# Mutations in a nanobody directed at a Rap1a immunity protein domain

The target is a Rap1a immunity protein domain-containing protein from Methylocystis echinoides, and the sequence used may represent only one domain of it.

Target sequence: MVTRRRSSLAFALATALILCSGEAFSEDVFNGNRMYNLCTTGKSNPAVKSHATTYVSGVLNTLQLVQSSKSFPKLVCLPDGVTYEQAVDIFCKYLEQNPEQRSKNSAILIVASLARAFPCPN

Starting binder, a 121-residue nanobody (VHH): QVQLVESGGGLVQAGGSLRLSCAASGFSGSPDLSAWYRQAPGKEREWVAAIFYDGSITRYADSVKGRFTISRDNAKNTVYLQMNSLKPEDTAVYYCNVLARPGSPVLGQYWGQGTQVTVSA

A model of the two together, with the target as the first chain:
Amino acid sequence: MVTRRRSSLAFALATALILCSGEAFSEDVFNGNRMYNLCTTGKSNPAVKSHATTYVSGVLNTLQLVQSSKSFPKLVCLPDGVTYEQAVDIFCKYLEQNPEQRSKNSAILIVASLARAFPCPN
Amino acid sequence: QVQLVESGGGLVQAGGSLRLSCAASGFSGSPDLSAWYRQAPGKEREWVAAIFYDGSITRYADSVKGRFTISRDNAKNTVYLQMNSLKPEDTAVYYCNVLARPGSPVLGQYWGQGTQVTVSA
Repeated sequence: MVTRRRSSLAFALATALILCSGEAFSEDVFNGNRMYNLCTTGKSNPAVKSHATTYVSGVLNTLQLVQSSKSFPKLVCLPDGVTYEQAVDIFCKYLEQNPEQRSKNSAILIVASLARAFPCPN
Repeated sequence: QVQLVESGGGLVQAGGSLRLSCAASGFSGSPDLSAWYRQAPGKEREWVAAIFYDGSITRYADSVKGRFTISRDNAKNTVYLQMNSLKPEDTAVYYCNVLARPGSPVLGQYWGQGTQVTVSA
């Protein structure tokens, strides 16, 4: 029962993750159920908290970039002083309070939670 | 497959009102995001309004705030755009757009064919 080690090192470690055949790894990595796990585990594990923060930061930075165009909706209006840690806390609280939404894509859940928390000015 | 059909466009005098509808089929549940865009002749398409999957969070372009209202009817799987106090500069083809996952975790973007709105002075 020799596993075929995939060559790429980082890929190989990530493929330990791919071993999860019919598993949620490829599709569920980006939904709210997976992110909720990061939220809860991250309370006692800084590396896991850092993964959640990095993901949220990537989504928000990309959104801020594209929102400057009239071709894209202005969905999130972050007040001055909102930090990524605060954004993660808002997102994690949303996931905790809305378990029925966790099967949705994490990006839309991040955006919706922050849009709910921070109305855009009229 | 996913289909979006807009209706409700037409000719109206400035100051008038129109209600656009976007009936969706080919997926279950609410779209992650539904939106209206418009494109006037010779101009780039621009977003007008958006509504999130829960139906309570809405966003509007500055040019239409206070005049246009986006809403959705989950039972009919239909998104609406109520347009009041119409101005000649609102003349455009209006397009419905959704971000949805029709039986797949992969997020897709879908467009309707558009409906013409013409506002005469």

The target site combines a helical surface, including Tyr94, Gln101 and Ile108 to Arg116, with loops spanning Lys70 to Leu75, Ser103 to Asn105 and Phe118 to Asn122. All structures and binding effects described here are computed, and none is measured. Residues are numbered sequentially along each chain, without an antibody numbering scheme.

In the starting model, the binder's CDR2 lies across the helical surface, and its framework residues Arg45, Glu46 and Trp47 meet the target loop that begins at Lys70. Each variant is built on and compared with the current lead, initially the starting design.

## 1. L33I and F52Y

In the L33I/F52Y variant, predicted recognition of the target is much poorer. In the current lead, Leu33 of CDR1 touches target Leu75, while Phe52 of CDR2 covers a nonpolar patch formed by target Leu75, Ile108, Val111, Ala112 and Ala115. The variant cannot be placed reliably, so its contacts are unknown. A tyrosine hydroxyl may be costly to bury in this patch, but the altered branching at position 33 could also contribute.

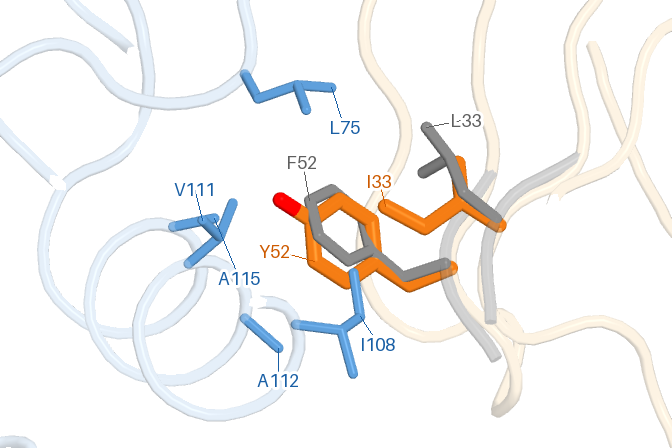
L33I and F52Y are overlaid on the earlier design's pose near target Leu75, Ile108, Val111, Ala112 and Ala115, with old side chains in gray, new ones in orange and target residues in blue. Throughout, dashed lines are the polar contacts of just the one model drawn; a bond that most other predictions lack is treated as absent in the text.

## 2. F52W and D54W

Predicted affinity for the F52W/D54W variant goes down sharply. Both CDR2 mutations add bulk: one enlarges the ring on the nonpolar patch, and the other removes an acid that only grazes target Arg116. No dependable binding arrangement emerges, so crowding by the two indole rings is only a possible explanation.

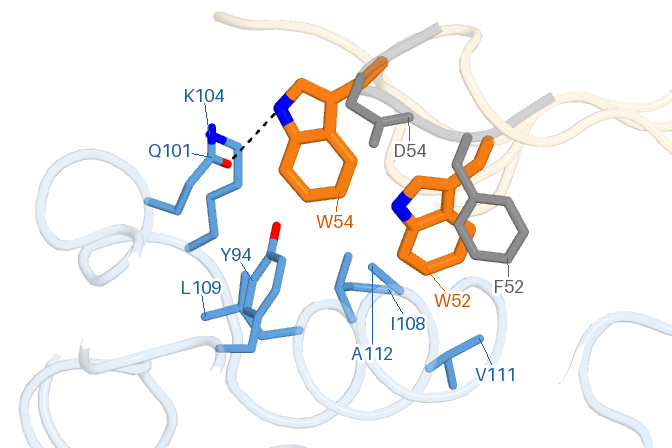
F52W and D54W are shown with target residues including Tyr94, Ile108, Val111 and Ala112.

## 3. D54I and I57V

The D54I/I57V variant is expected to lose a great deal of affinity for the target. In the current lead, Ile57 of CDR2 rests against target Arg116, with binder Asp54 at the fringe of the same residue. The mutations shorten the first side chain and remove the negative charge of the second. Either could matter, and the modelled complex is too uncertain to distinguish them.

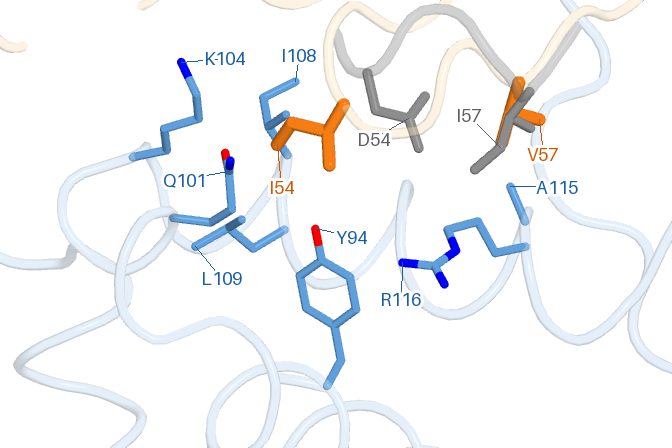
D54I and I57V are shown near target Ile108, Leu109, Ala115 and Arg116.

## 4. Y53W and I57V

Carrying Y53W and I57V, the binder forms a predicted interaction with the target that is stronger than that of the current lead. Tyr53 of CDR2 hydrogen-bonds to target Tyr94 and touches Gln101, Lys104, Ile108 and Ala112. Trp53 instead hydrogen-bonds to Gln101 and exchanges the Ile108 contact for one with Leu109. Its broad ring and single donor plausibly suit this partly polar surface. Val57 retains target Arg116 and adds Ala115.

Elsewhere, binder Asp32 gains a salt bridge with target Lys104, binder Ser56 a hydrogen bond with Arg116, and binder Leu107 takes over from binder Arg101 against Asn105. Binder Asp54 also forms a salt bridge with Arg116 in this design, while Phe52 loses touch with target Leu75 and Ile108.

Neither mutation can be credited alone, although the tolerance of Val57 here points to D54I as the likelier liability in variant 3. Both are carried forward in the new current lead.

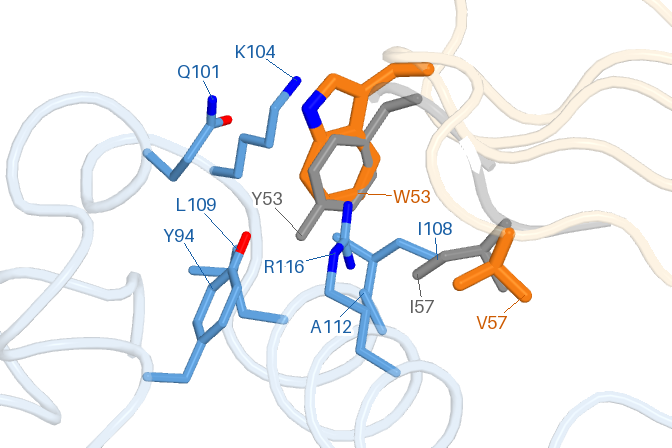
Y53W and I57V are shown with the old binder overlaid on the new pose, near target Tyr94, Gln101, Lys104, Leu109 and Arg116.

## 5. D32I and F52Y

Once D32I and F52Y are in the sequence, predicted affinity is far lower. Isoleucine cannot reproduce the salt bridge between Asp32 of CDR1 and target Lys104, and tyrosine again brings a hydroxyl toward target Val111, Ala112 and Ala115. The variant has no reliable placement, and the two effects cannot be separated.

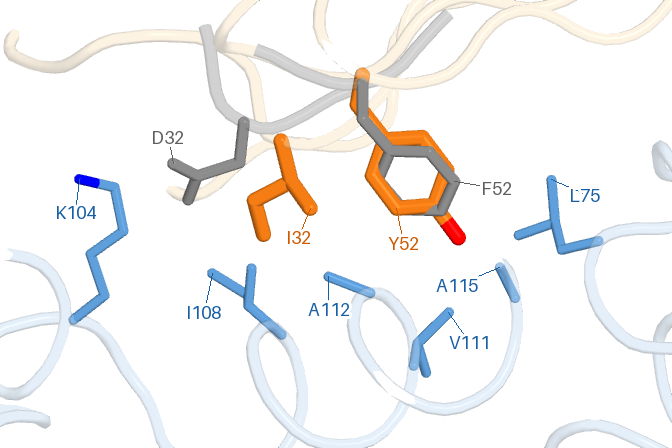
D32I and F52Y are shown with target Lys104, Ile108, Val111, Ala112 and Ala115.

## 6. D32L and D54G

D32L and D54G are evaluated together for their effect on binding, and the prediction is strongly unfavorable. The pair removes the binder carboxylates that engage target Lys104 and Arg116, and glycine may also loosen CDR2. The binding mode is unresolved, but a large loss with Phe52 intact suggests that charge pairing matters in its own right.

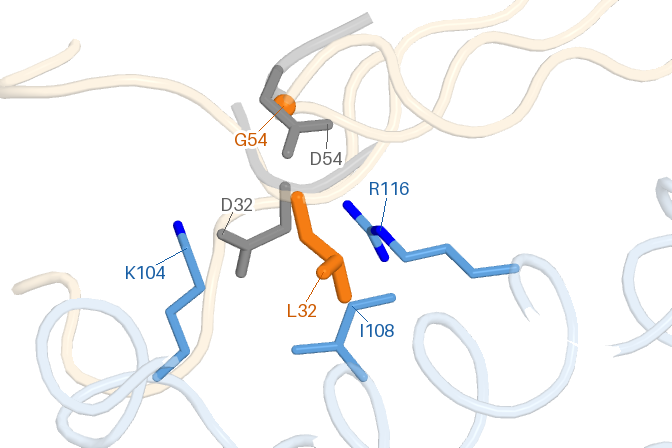
D32L and D54G are overlaid on the earlier design's pose beside target Lys104, Ile108 and Arg116.

## 7. F52Y and L107M

In the F52Y/L107M variant, modelled recognition of the target is considerably poorer. Tyr52 touches the same target residues as Phe52, namely Val111, Ala112 and Ala115, and Met107 of CDR3 preserves the contact with target Asn105. Binder Arg59 additionally reaches target Lys74. These contacts do not explain the loss. F52Y has now accompanied a large decline with three different partners, which is consistent with an unsatisfied hydroxyl on a nonpolar surface.

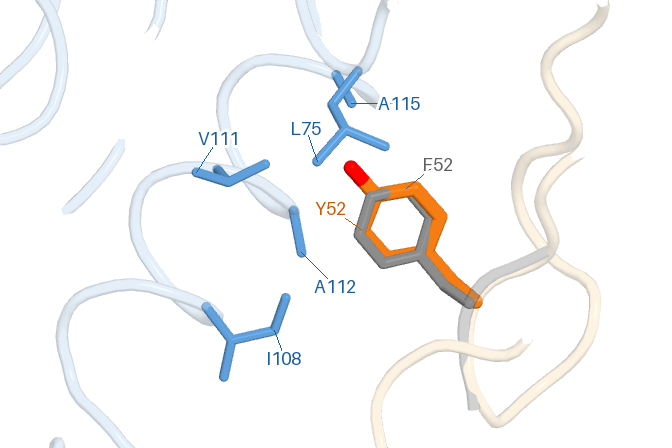
F52Y is shown with target Leu75, Ile108, Val111, Ala112 and Ala115.

## 8. D32V and V57I

Predicted affinity for the D32V/V57I variant drops steeply. Val32 touches target Lys104 and Ile108 but cannot form the salt bridge made by Asp32. Ile57, the starting residue, meets target Ala115 and Arg116 just as valine does. Binder Phe52 regains target Leu75, while binder Arg59 loses its hydrogen bond to the Phe118 backbone. Nonpolar contact appears to be a poor substitute for charge at position 32, although the larger residue at 57 may share responsibility.

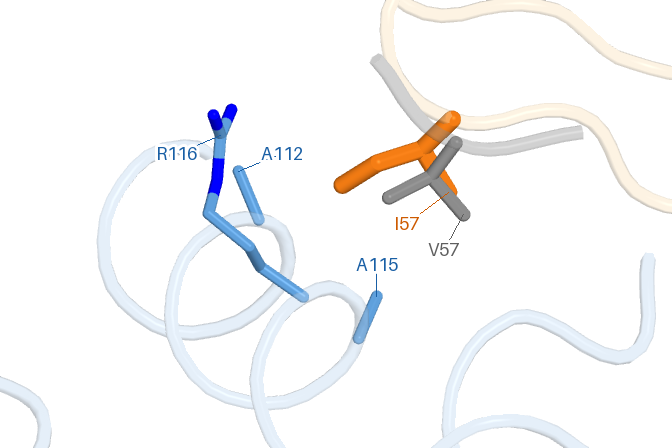
V57I is shown with target Ala112, Ala115 and Arg116.

## 9. F52D and W53D

The F52D/W53D variant is predicted to lose substantial affinity for the target. Two aromatic side chains that together cover target Gln101, Lys104, Leu109, Val111, Ala112 and Ala115 become short acids, and no credible complex is obtained. Although the site contains basic residues, these positions face much nonpolar surface, where carboxylates would probably shed water with little compensation.

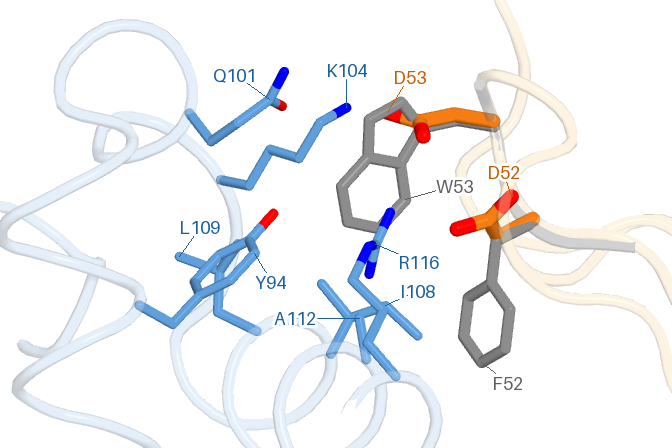
F52D and W53D are overlaid on the earlier design's pose near target Gln101, Lys104, Leu109, Ala112 and Arg116.

## 10. F52W and D54E

Carrying F52W and D54E, the binder forms a modelled interaction that is much weaker than that of the current lead. Trp52 keeps the contacts of Phe52 and adds target Leu75, and Glu54 preserves the salt bridge with target Arg116. Binder Trp53 and Leu107 both gain contact with target Ile108. The loss is therefore not evident from the contacts. The larger ring or the longer acid may fit only with strain.

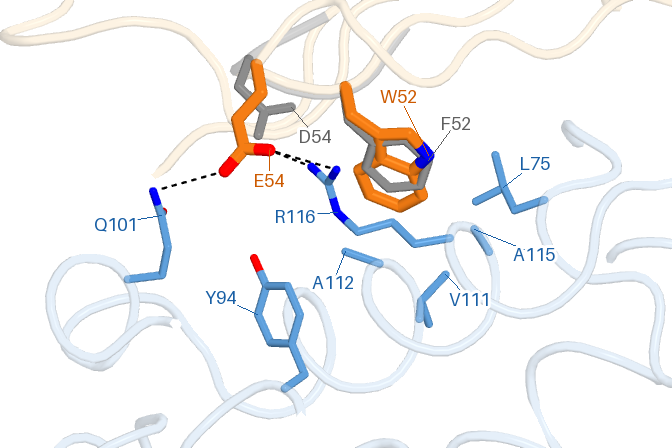
F52W and D54E are shown with target Leu75, Val111, Ala112, Ala115 and Arg116.

## 11. S56H and L99I

Once S56H and L99I are in the sequence, predicted affinity is essentially unchanged. His56 of CDR2 hydrogen-bonds to target Arg116 as serine does, which suggests room for a larger polar group. Position 99 of CDR3 makes no persistent contact with either side chain. Binder Phe52 regains target Leu75 without evident benefit, and neither mutation is retained.

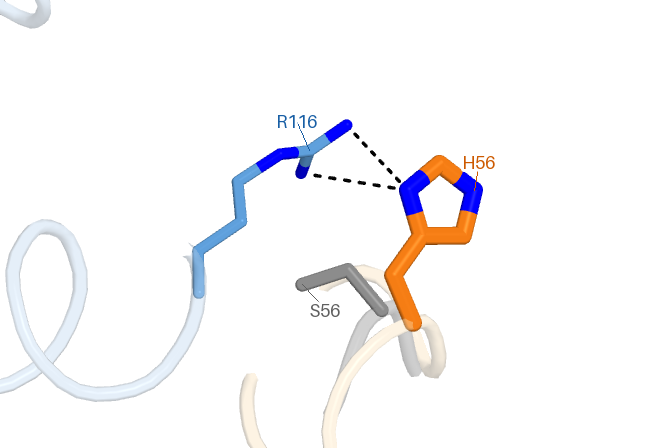
S56H is shown beside target Arg116.

## 12. S56T and S104A

S56T and S104A are assessed for their joint effect on binding, and the prediction is neutral. Thr56 keeps a hydroxyl and the hydrogen bond to target Arg116. Binder position 104, in CDR3, has no lasting target contact as serine or alanine, and Phe52 again picks up target Leu75. Position 56 seems to accept different side chains that preserve its hydrogen bond. The current lead is unchanged.

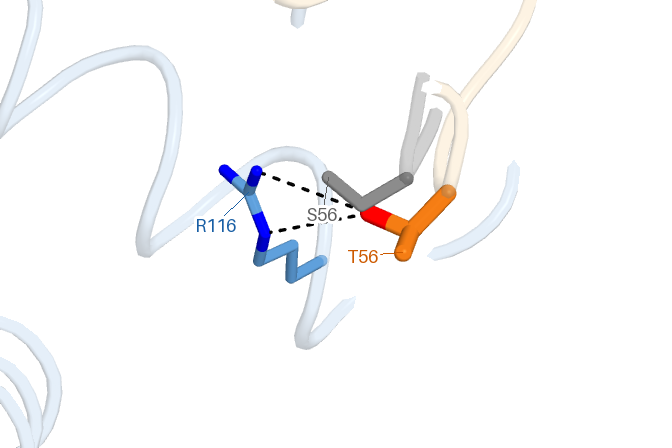
S56T is shown beside target Arg116.

## 13. F52T and V106Y

In the F52T/V106Y variant, computed recognition of the target is far poorer. Thr52 does not sustain any of the contacts that Phe52 makes with target Val111, Ala112 and Ala115. Position 106 of CDR3 has no stable partner before or after mutation. Binder Leu107 gains target Ile108, but framework Arg45 loses its backbone hydrogen bond to target Ser71. The likeliest cause is that threonine is too short to cover the nonpolar patch.

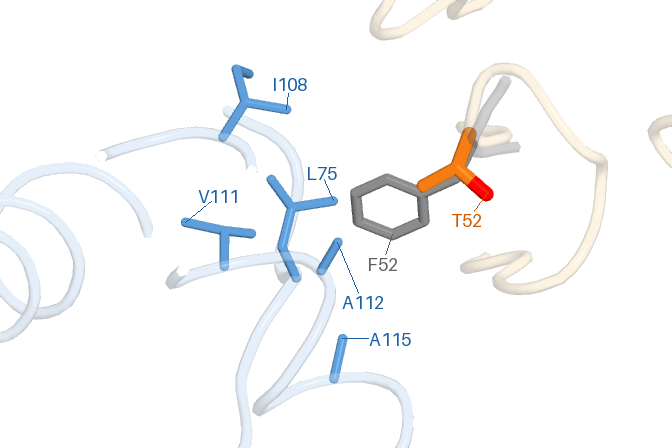
F52T is shown with target Leu75, Ile108, Val111, Ala112 and Ala115.

## 14. L33Y and S104H

Predicted affinity for the L33Y/S104H variant falls markedly. Tyr33 still touches target Leu75, and binder His104, like serine, makes no sustained contact. However, framework Trp47 loses both its backbone hydrogen bond with target Lys70 and its contact with Lys74, and binder Phe52 loses target Ala115. A new contact between binder Leu107 and target Ile108 does not make up the difference. The bulky ring at position 33 may displace the target loop from the framework.

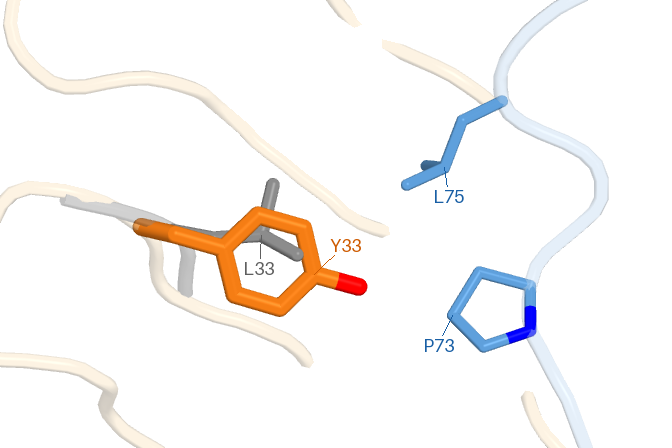
L33Y is shown with target Pro73 and Leu75.

## 15. P102A and S104R

The P102A/S104R variant is expected to gain affinity for the target. Neither CDR3 position holds a consistent contact before or after mutation, so the interface contacts do not account for the gain. Removing proline may change the conformations available to the loop, and arginine alters the binder's surface charge, but both explanations are speculative. The two mutations are carried forward together in the new current lead.

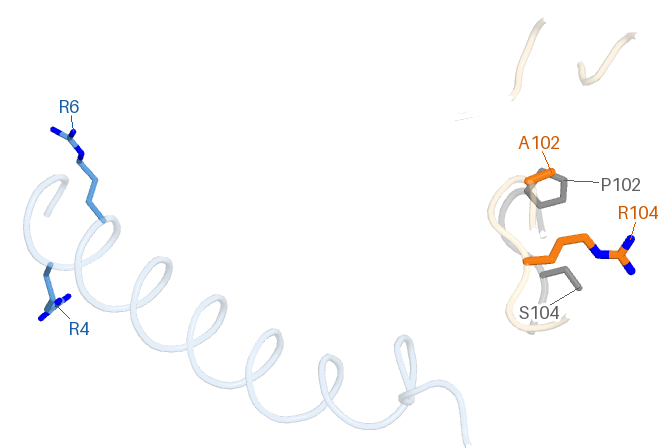
P102A and S104R are shown with target Arg4 and Arg6.

## 16. L33V and R59L

Carrying L33V and R59L, the binder forms a predicted interaction that is far weaker than that of the current lead. Arg59 of CDR2 hydrogen-bonds to the backbone of target Leu75, Ala115 and Phe118 and lies against Leu75 and Cys120. A leucine side chain cannot donate such bonds, while valine shortens the reach of position 33 toward Leu75. The variant's placement is uncertain, but removal of the guanidinium group is a plausible main cause.

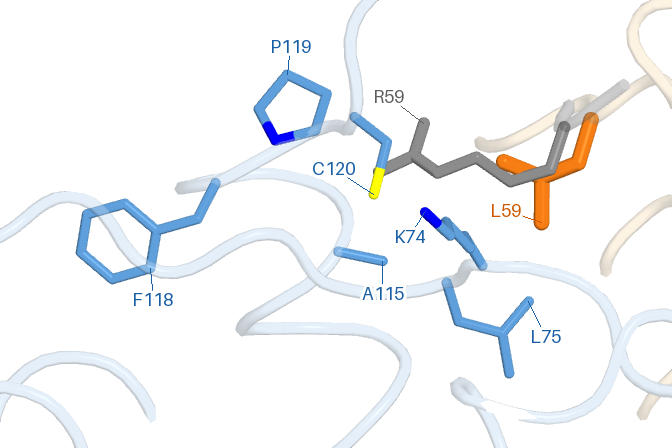
R59L is shown with target Leu75, Ala115, Phe118 and Cys120.

## 17. F52K and R101H

Once F52K and R101H are in the sequence, expected affinity is much lower. In the current lead, Phe52 covers target Leu75, Val111, Ala112 and Ala115, whereas binder Arg101 of CDR3 only brushes target Asp28 and Ser103. No trustworthy arrangement is found for the variant. Placing a charge on the nonpolar patch is probably more damaging than changing the peripheral arginine.

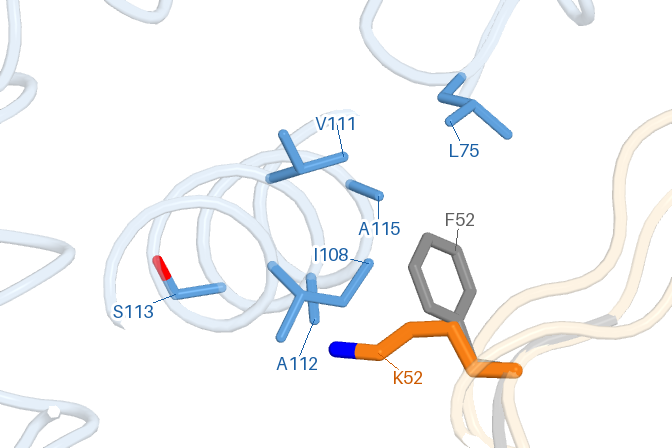
F52K is overlaid on the earlier design's pose near target Leu75, Ile108, Val111, Ala112 and Ala115.

## Final design and requirements of the site

The best design overall is variant 15, which carries Y53W, I57V, P102A and S104R. Its predicted binding is better than that of the starting design, and its interface is modelled with confidence.

Final sequence: QVQLVESGGGLVQAGGSLRLSCAASGFSGSPDLSAWYRQAPGKEREWVAAIFWDGSVTRYADSVKGRFTISRDNAKNTVYLQMNSLKPEDTAVYYCNVLARAGRPVLGQYWGQGTQVTVSA

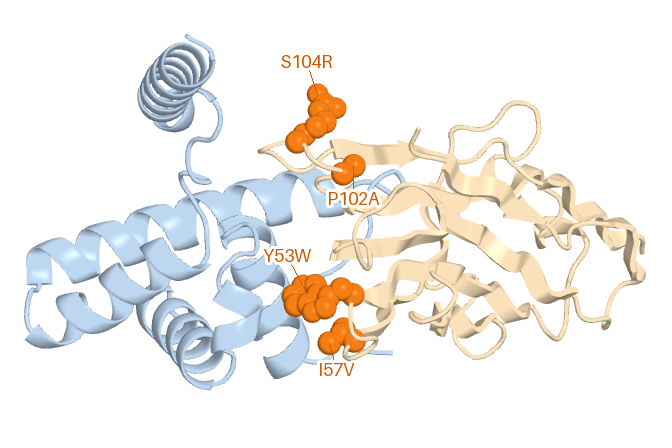
The final complex is shown with the target in pale blue, the binder in pale orange and the side chains that differ from the start as orange spheres.

The predictions favor a nonpolar aromatic center on CDR2. Binder Phe52 covers target Leu75, Val111, Ala112 and Ala115. Beside it, Trp53 supplies a broad ring and a hydrogen bond to target Gln101, and the compact Val57 meets Ala115 and Arg116. Binder Leu33 provides a medium-sized aliphatic partner for target Leu75.

Around this center, the models favor specific polar groups: binder Asp32 opposite target Lys104, Asp54 near Arg116, and Arg59 against the backbone of Leu75, Ala115 and Phe118. Position 56 tolerates serine, threonine or histidine. Framework Arg45, Glu46 and Trp47 hold the target loop from Lys70 to Lys74, partly through backbone hydrogen bonds. CDR3 makes little direct contact beyond Leu107 against target Asn105, although Ala102 and Arg104 are favored as a pair.

The changes to avoid, on these predictions, are larger, smaller, hydroxylated or charged replacements for Phe52, reshaping of Leu33, removal of the acid at position 32 or 54, and loss of Arg59. Because every variant combines two mutations, these preferences are inferences, and they are firmest where a pattern recurs with different partners, as at position 52.